A binder for this site must cover a surface where greasy and charged groups lie side by side. The target, an Arm DNA-binding domain-containing protein from Burkholderiaceae, presents tyrosines and valines on its strands, with arginines close by. The problem is to bury the nonpolar surface without leaving polar groups cut off from both water and a partner.

Target sequence: MANHPEFRLDRAFMRTLDRTLPREYACNILRGFAVRVASNGTVSYTYRYQDATGKPKRVTVGRWPDIDPGAAR

Starting minibinder, 82 residues: SPEDRAIAVSLRGYWVLLPYDPENDVLEVITIPIGSDRPAVQRIPRDDPVAQRIMAFFRRGDLNSPELRRLAEELADRVLRQ

Co-folded model of the target and the binder:
Amino acid sequence: MANHPEFRLDRAFMRTLDRTLPREYACNILRGFAVRVASNGTVSYTYRYQDATGKPKRVTVGRWPDIDPGAAR
Amino acid sequence: SPEDRAIAVSLRGYWVLLPYDPENDVLEVITIPIGSDRPAVQRIPRDDPVAQRIMAFFRRGDLNSPELRRLAEELADRVLRQ
């Protein structure tokens, strides 16, 4: 079994992000919630879920620093 | 932004997300008690008057409106009381 690292996504964590390295950071509190650093340096909050028909989806909830991660959750 | 296809509110100890699905032109509601990882997901009937007003904001890309925020809170509150 592989370990999939999860992170405490709070304001202090967001301030440490390397925006030059595209990566997704999974939340350790809310399964499916993550912070995503895109190749263009945009930092977004995303949520992965299965919709009412069972189809997997991912939506963007907002962007850092427009909203804090606590407000995105 | 075209990627911003959901609005989130926190209400009554729940995290509530309202994704808009442009392919099916329908609004979904996801409710999660804070501290839980068990989402409940449902589609709101397309002809729901509040949902139609919310979707109009999504269709025109007007996602920073206080009126959208207010409508999202109204719909979330209604769903949580069911």

Every structure and binding effect described here is computed, not measured.

At the start, binder residues W15, L17, P19, I30 and I32 cover a patch built around target L30, Y47 and Y49. Binder E3, D21 and D37 form salt bridges with target R63, K57 and R31, respectively. Each candidate makes one or more swaps in the baseline, the best binder so far, and is compared with it. Only swaps that yield a new baseline carry forward.

## Candidate 1: E3L

The bottom line on E3L is that predicted binding is about the same. This loop position trades its salt bridge with target R63 for packing against target V59, and binder S1 loses its hydrogen bond to R63. The nonpolar gain may offset the polar losses.

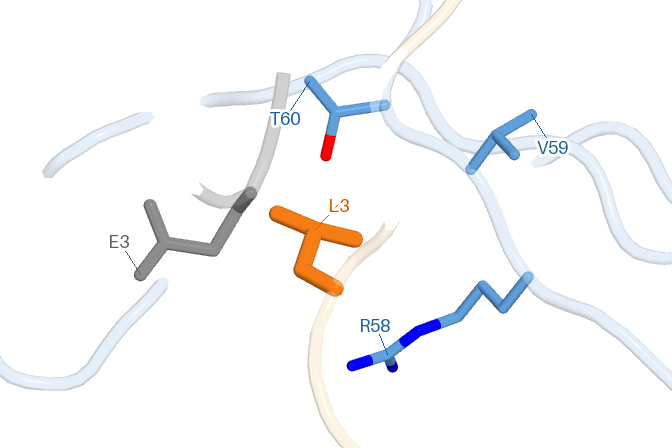
E3L beside target R58, V59 and T60, with the old binder laid onto the new pose (old side chain gray, new orange, target blue). These views use one predicted model apiece and draw its polar contacts as dashes; the text goes by what most predictions agree on, which may be fewer bonds.

## Candidate 2: P19E

Compared with the baseline, P19E is predicted to be far weaker. The proline, in strand 2, rests against target Y49, whereas the glutamate variant cannot be placed reliably. A charge probably suits this aromatic surface poorly.

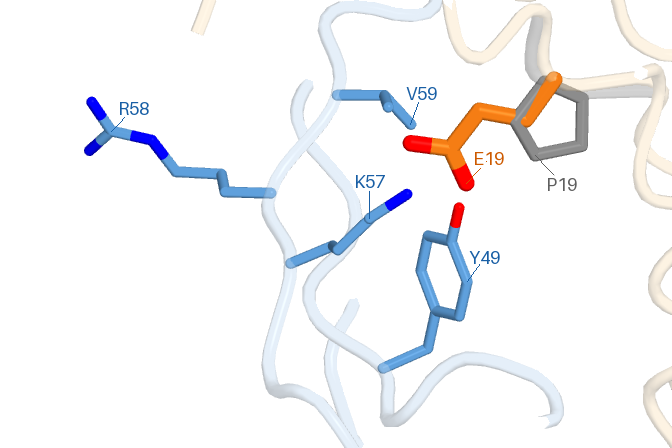
P19E laid onto the earlier pose, near target Y49, K57 and V59.

## Candidate 3: E3F+W15E

Against the target, E3F+W15E makes for a much worse predicted binder. Originally E3 pairs with target R63, and W15, in strand 2, lies against target L30, Y47 and R73. No dependable pose remains. Replacing a broad ring with a charge is a plausible cause, but the swaps are not separated.

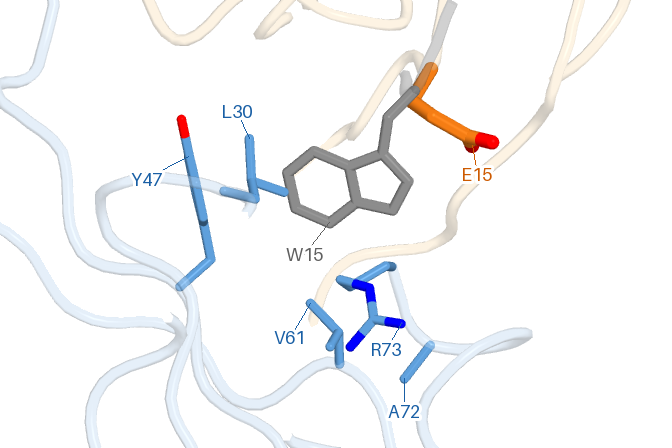
W15E among target L30, Y47, V61, A72 and R73.

## Candidate 4: I32Y

For I32Y, the prediction is poorer binding. The strand 3 isoleucine fits against target L30 and Y47, and with tyrosine the complex becomes uncertain. The space may be too tight for a large ring.

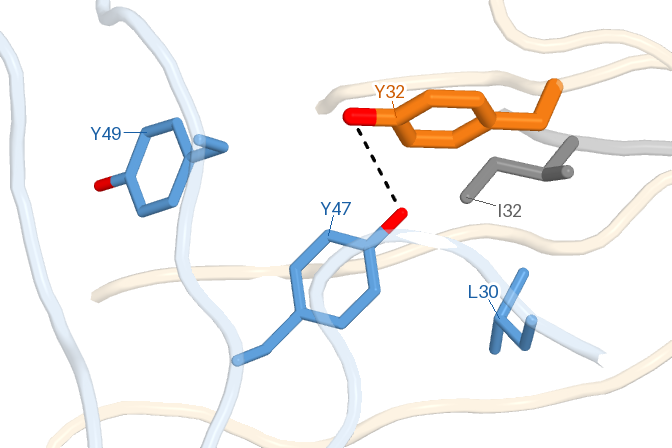
I32Y beside target L30, Y47 and Y49.

## Candidate 5: R5A+S10A

R5A+S10A is modelled as weaker than the baseline. In strand 1, R5 only grazes target T60, while S10 hydrogen-bonds to the backbone of target R73. Alanine's side chain cannot make that bond, but with two swaps and no trustworthy pose, the cause stays open.

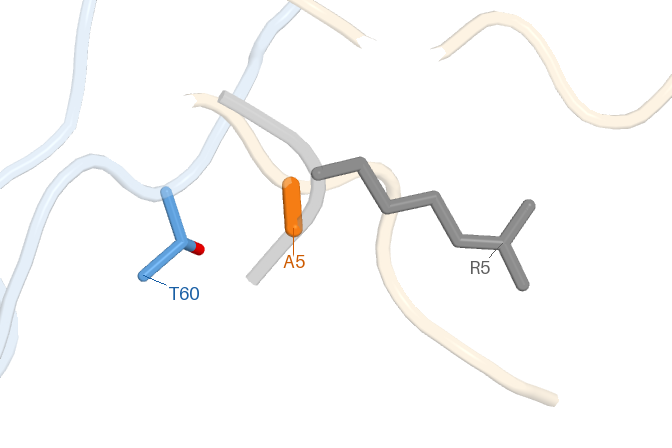
R5A beside target T60.

## Candidate 6: S36W

S36W makes for a worse binder in the prediction. The loop serine scarcely reaches target L30, whereas tryptophan covers both I29 and L30. Other contacts appear too, but the binder loses its polar bonds to target R63 and R73, and its D21 approaches the like-charged target D51. The added bulk may unsettle the wider fit.

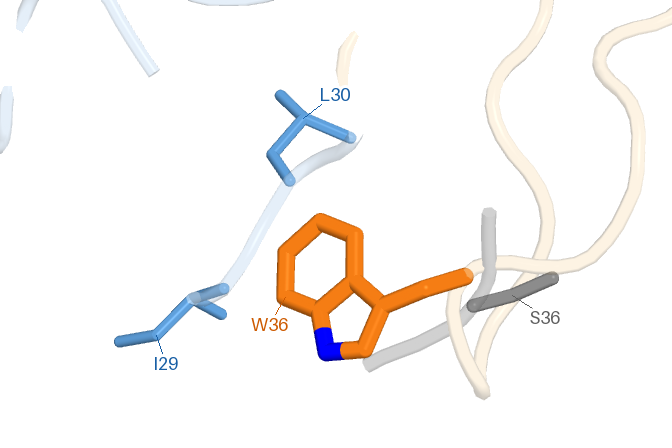
S36W beside target I29 and L30.

## Candidate 7: V41A

The computed result of V41A is poorer binding. This strand 4 position still meets target D51 and A52, but binder L17 loses target V61 and binder I30 loses target Y47. Valine's branches may help seat the sheet.

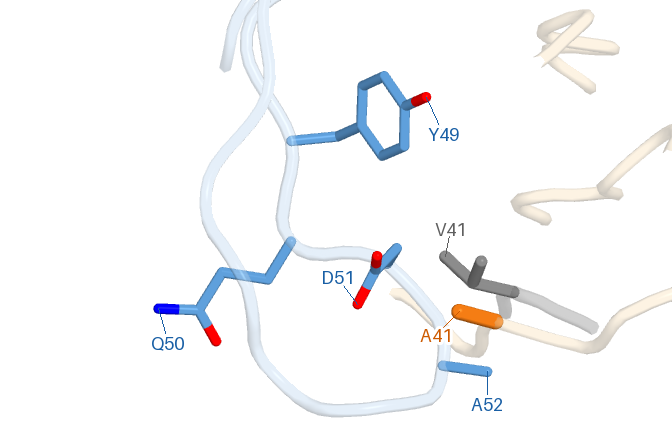
V41A near target Y49, Q50, D51 and A52.

## Candidate 8: D4N

Relative to the baseline, D4N is predicted to be stronger. The loop aspartate only brushes target T60 and R63. With asparagine, the main chain hydrogen-bonds to that of T60, and binder E3 and R5 also gain hydrogen bonds to T60, although S1 loses its bond to R63. Removing the charge may let this segment settle along the target strand. D4N enters the baseline.

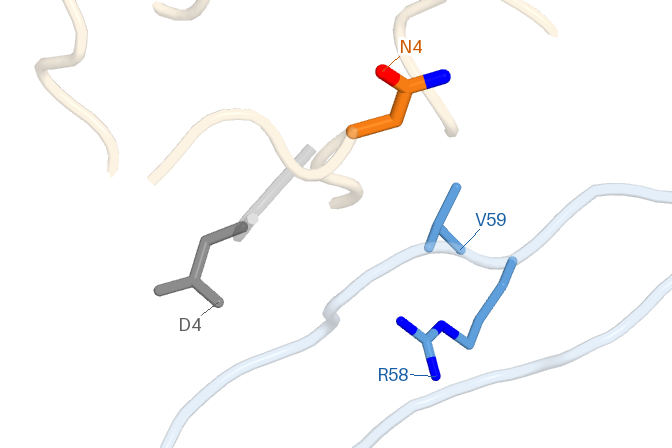
D4N near target R58 and V59, with the old binder laid onto the new pose.

## Candidate 9: V41S

V41S is expected to make a far worse binder. Valine here leans on target Y49 and D51, while serine merely skims Q50, D51 and A52. Together with V41A, this suggests that the position needs nonpolar bulk.

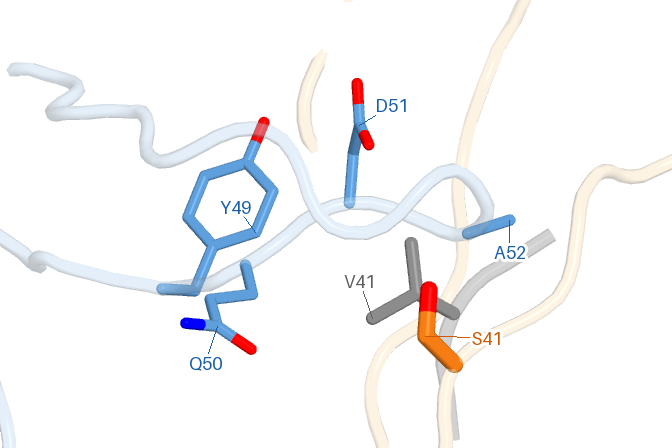
V41S near target Y49, Q50, D51 and A52.

## Candidate 10: Y20F+P39R

The bottom line on Y20F+P39R is greatly improved predicted binding. Position 20, in strand 2, has no lasting target contact with either ring. In a loop, P39 hardly reaches target Y47, but arginine hydrogen-bonds to Y47 and to the backbone of target R31. Binder D37 also gains a backbone hydrogen bond with R31. These bonds may outweigh the repulsion between the arginines, though neither swap is tested alone. Both enter the baseline.

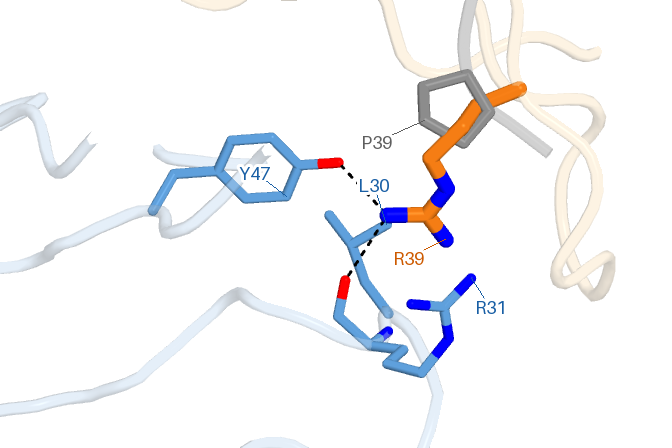
P39R beside target L30, R31 and Y47.

## Candidate 11: W15M+P19M

Beside the baseline, W15M+P19M is computed to be far weaker. Binder W15 now covers target I29, L30 and R73, and P19 meets target Y49. The variant has no reliable placement. Flexible methionines may substitute poorly for rigid rings, but either swap could be responsible.

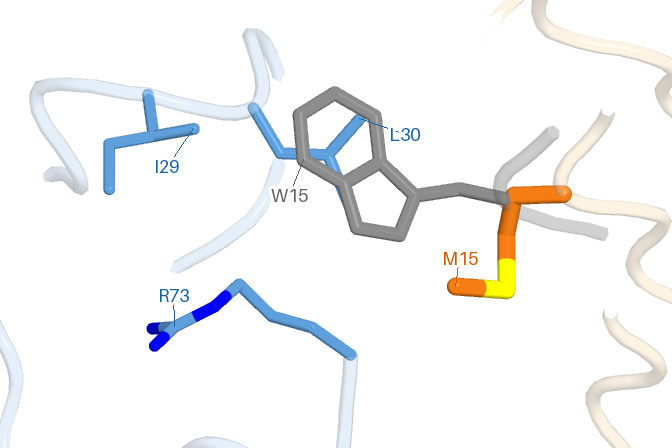
W15M beside target I29, L30 and R73.

## Candidate 12: W15V

W15V makes for a much worse predicted binder. Valine keeps target L30 and picks up Y47 but no longer reaches I29 or R73. Being hydrophobic is apparently not enough here, and the breadth of the indole seems to matter.

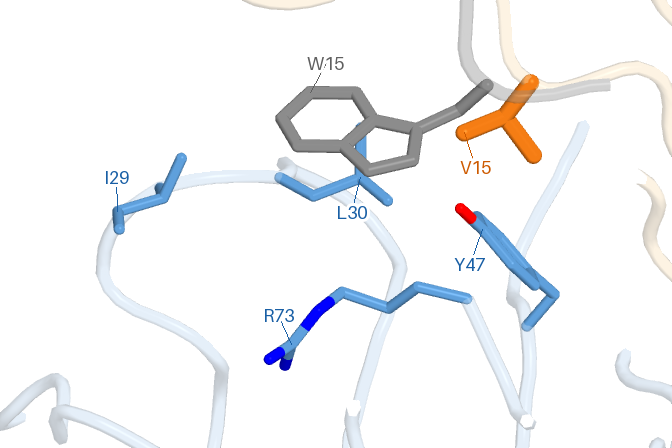
W15V among target I29, L30, Y47 and R73.

## Candidate 13: E28A

For E28A, the prediction is far poorer binding. From strand 3, glutamate hydrogen-bonds to target Y49 and the backbone of A52 while lying against D51. Alanine keeps none of this. An acid beside another acid looks unfavorable, but its contacts evidently repay the cost.

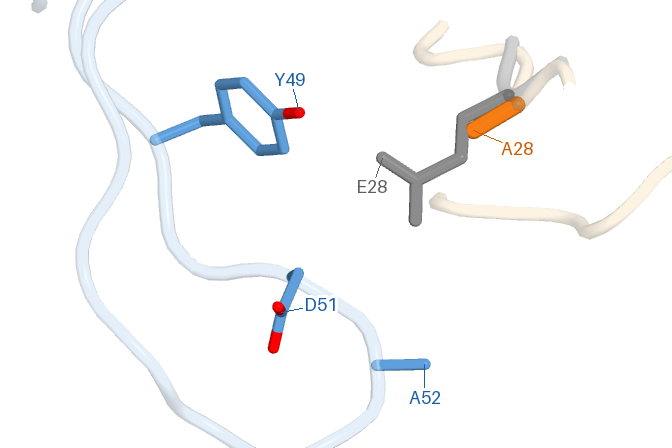
E28A beside target Y49, D51 and A52.

## Candidate 14: W15V+V41S

W15V+V41S is modelled as far weaker than the baseline. V15 again meets target L30 and Y47 while giving up I29 and R73, and S41 loses valine's snug contact with target D51 and A52. Each swap is costly alone, and neither rescues the other.

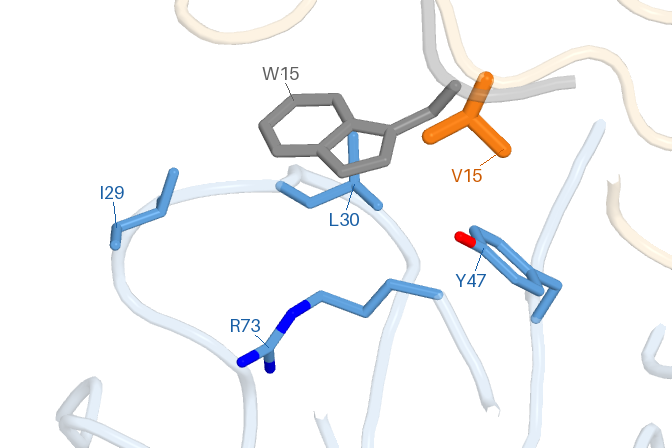
W15V, one of the paired swaps, among target I29, L30, Y47 and R73.

## Candidate 15: E3L

On this baseline, E3L makes for a far worse predicted binder. Glutamate now hydrogen-bonds to and rests on target T60, besides pairing with R63, and leucine finds no steady partner. The same swap is neutral in candidate 1. The likely difference is that, since D4N, E3 has more to lose, while leucine no longer compensates at target V59.

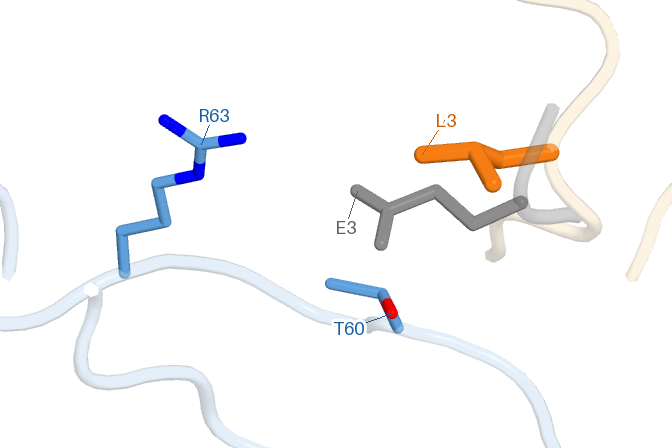
E3L beside target T60 and R63.

## Candidate 16: R39A

The computed result of R39A is much poorer binding. Alanine forfeits the hydrogen bonds to target R31 and Y47, and binder D37 loses its backbone bond with R31. This supports a major role for arginine in candidate 10, without settling what Y20F adds.

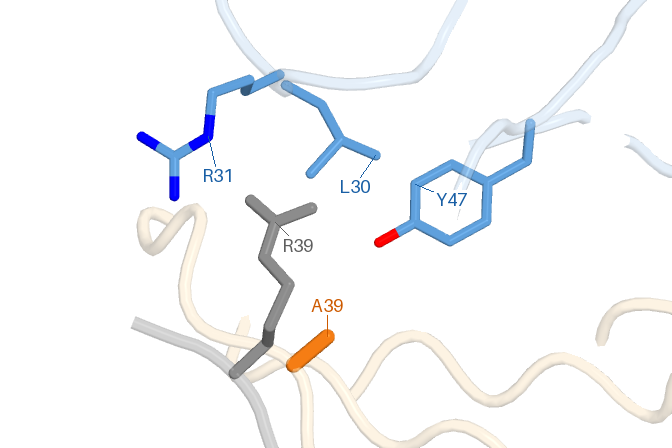
R39A beside target L30, R31 and Y47.

## Candidate 17: I30L

I30L and the baseline are roughly equivalent in predicted binding. In strand 3, leucine retains target Y49 but releases Y47. Binder R5 also loses its hold on target T60, and binder E28 its hydrogen bond to Y49. The contacts do not explain why these losses cost so little.

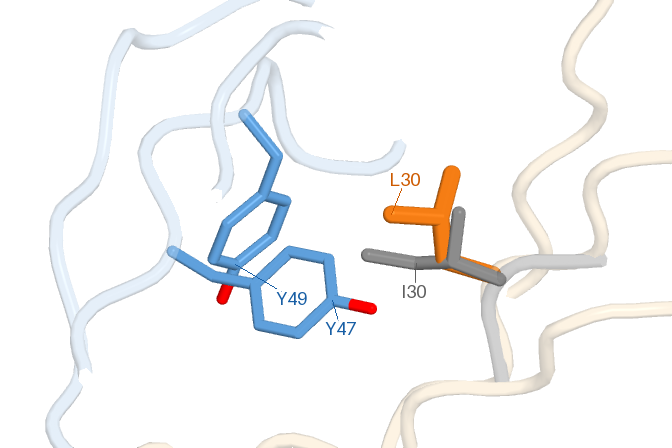
I30L beside target Y47 and Y49.

## Candidate 18: I32V

I32V makes for an essentially unchanged binder in the prediction. The shorter side chain keeps target L30 and gives up Y47. Considered with I32Y, the position seems to tolerate trimming better than enlargement.

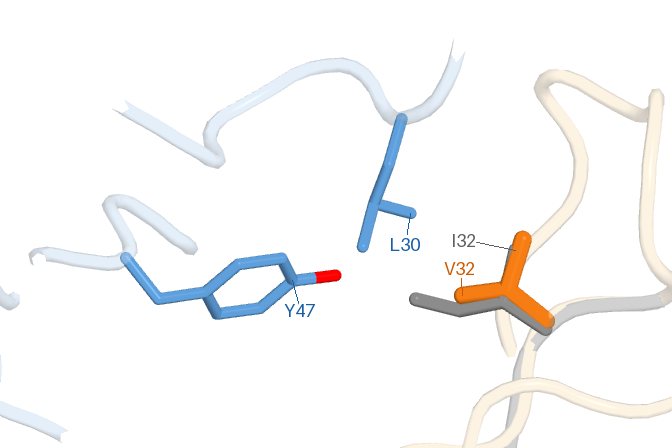
I32V beside target L30 and Y47.

## Candidate 19: L17F

The bottom line on L17F is improved predicted binding. Leucine, in strand 2, rests only on target Y47, whereas phenylalanine reaches L30, Y47, V61 and R73. Binder I32 loses contact with Y47, a loss already tolerated in I32V. The ring probably fills space that leucine leaves open. L17F enters the baseline.

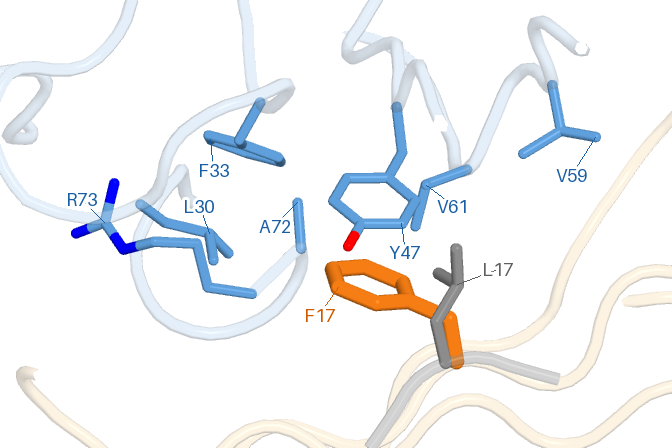
L17F among target L30, F33, Y47, V59, V61, A72 and R73.

## What this target wants

The best design carries D4N+L17F+Y20F+P39R. It is predicted to bind far better than the start, with a confidently modelled interface.

Final sequence: SPENRAIAVSLRGYWVFLPFDPENDVLEVITIPIGSDRRAVQRIPRDDPVAQRIMAFFRRGDLNSPELRRLAEELADRVLRQ

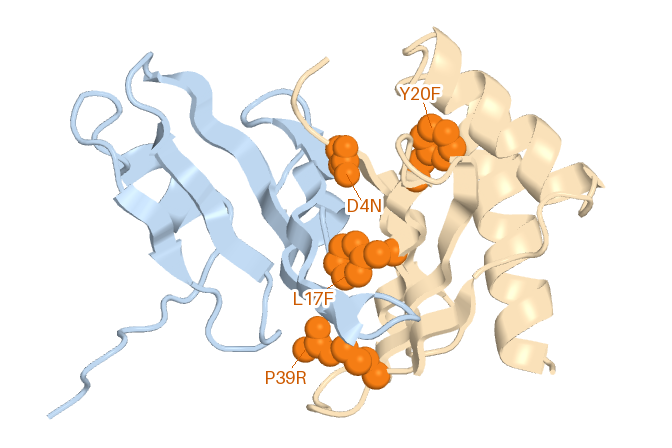
The final complex, with the target pale blue, the binder pale orange and side chains changed from the start as orange spheres.

The predictions favor a nonpolar center with broad aromatics at binder positions 15 and 17, together covering target I29, L30, Y47, V61 and R73. Around them, they favor P19 against target Y49, medium aliphatic side chains at binder positions 30 and 32, and V41 against target D51 and A52.

At the rim, they favor well-placed polar groups. Binder E3 engages target T60 and R63, and neutral N4 pairs with the T60 backbone. Binder E28 bonds to target Y49 and A52, and binder R39 to target R31 and Y47, each despite a neighboring like charge.

They argue against acids in the nonpolar center, small side chains at binder positions 15, 28, 39 or 41, and bulky rings at 32 or 36. They also favor rechecking a neutral swap whenever the baseline changes, since a dispensable side chain can acquire new partners.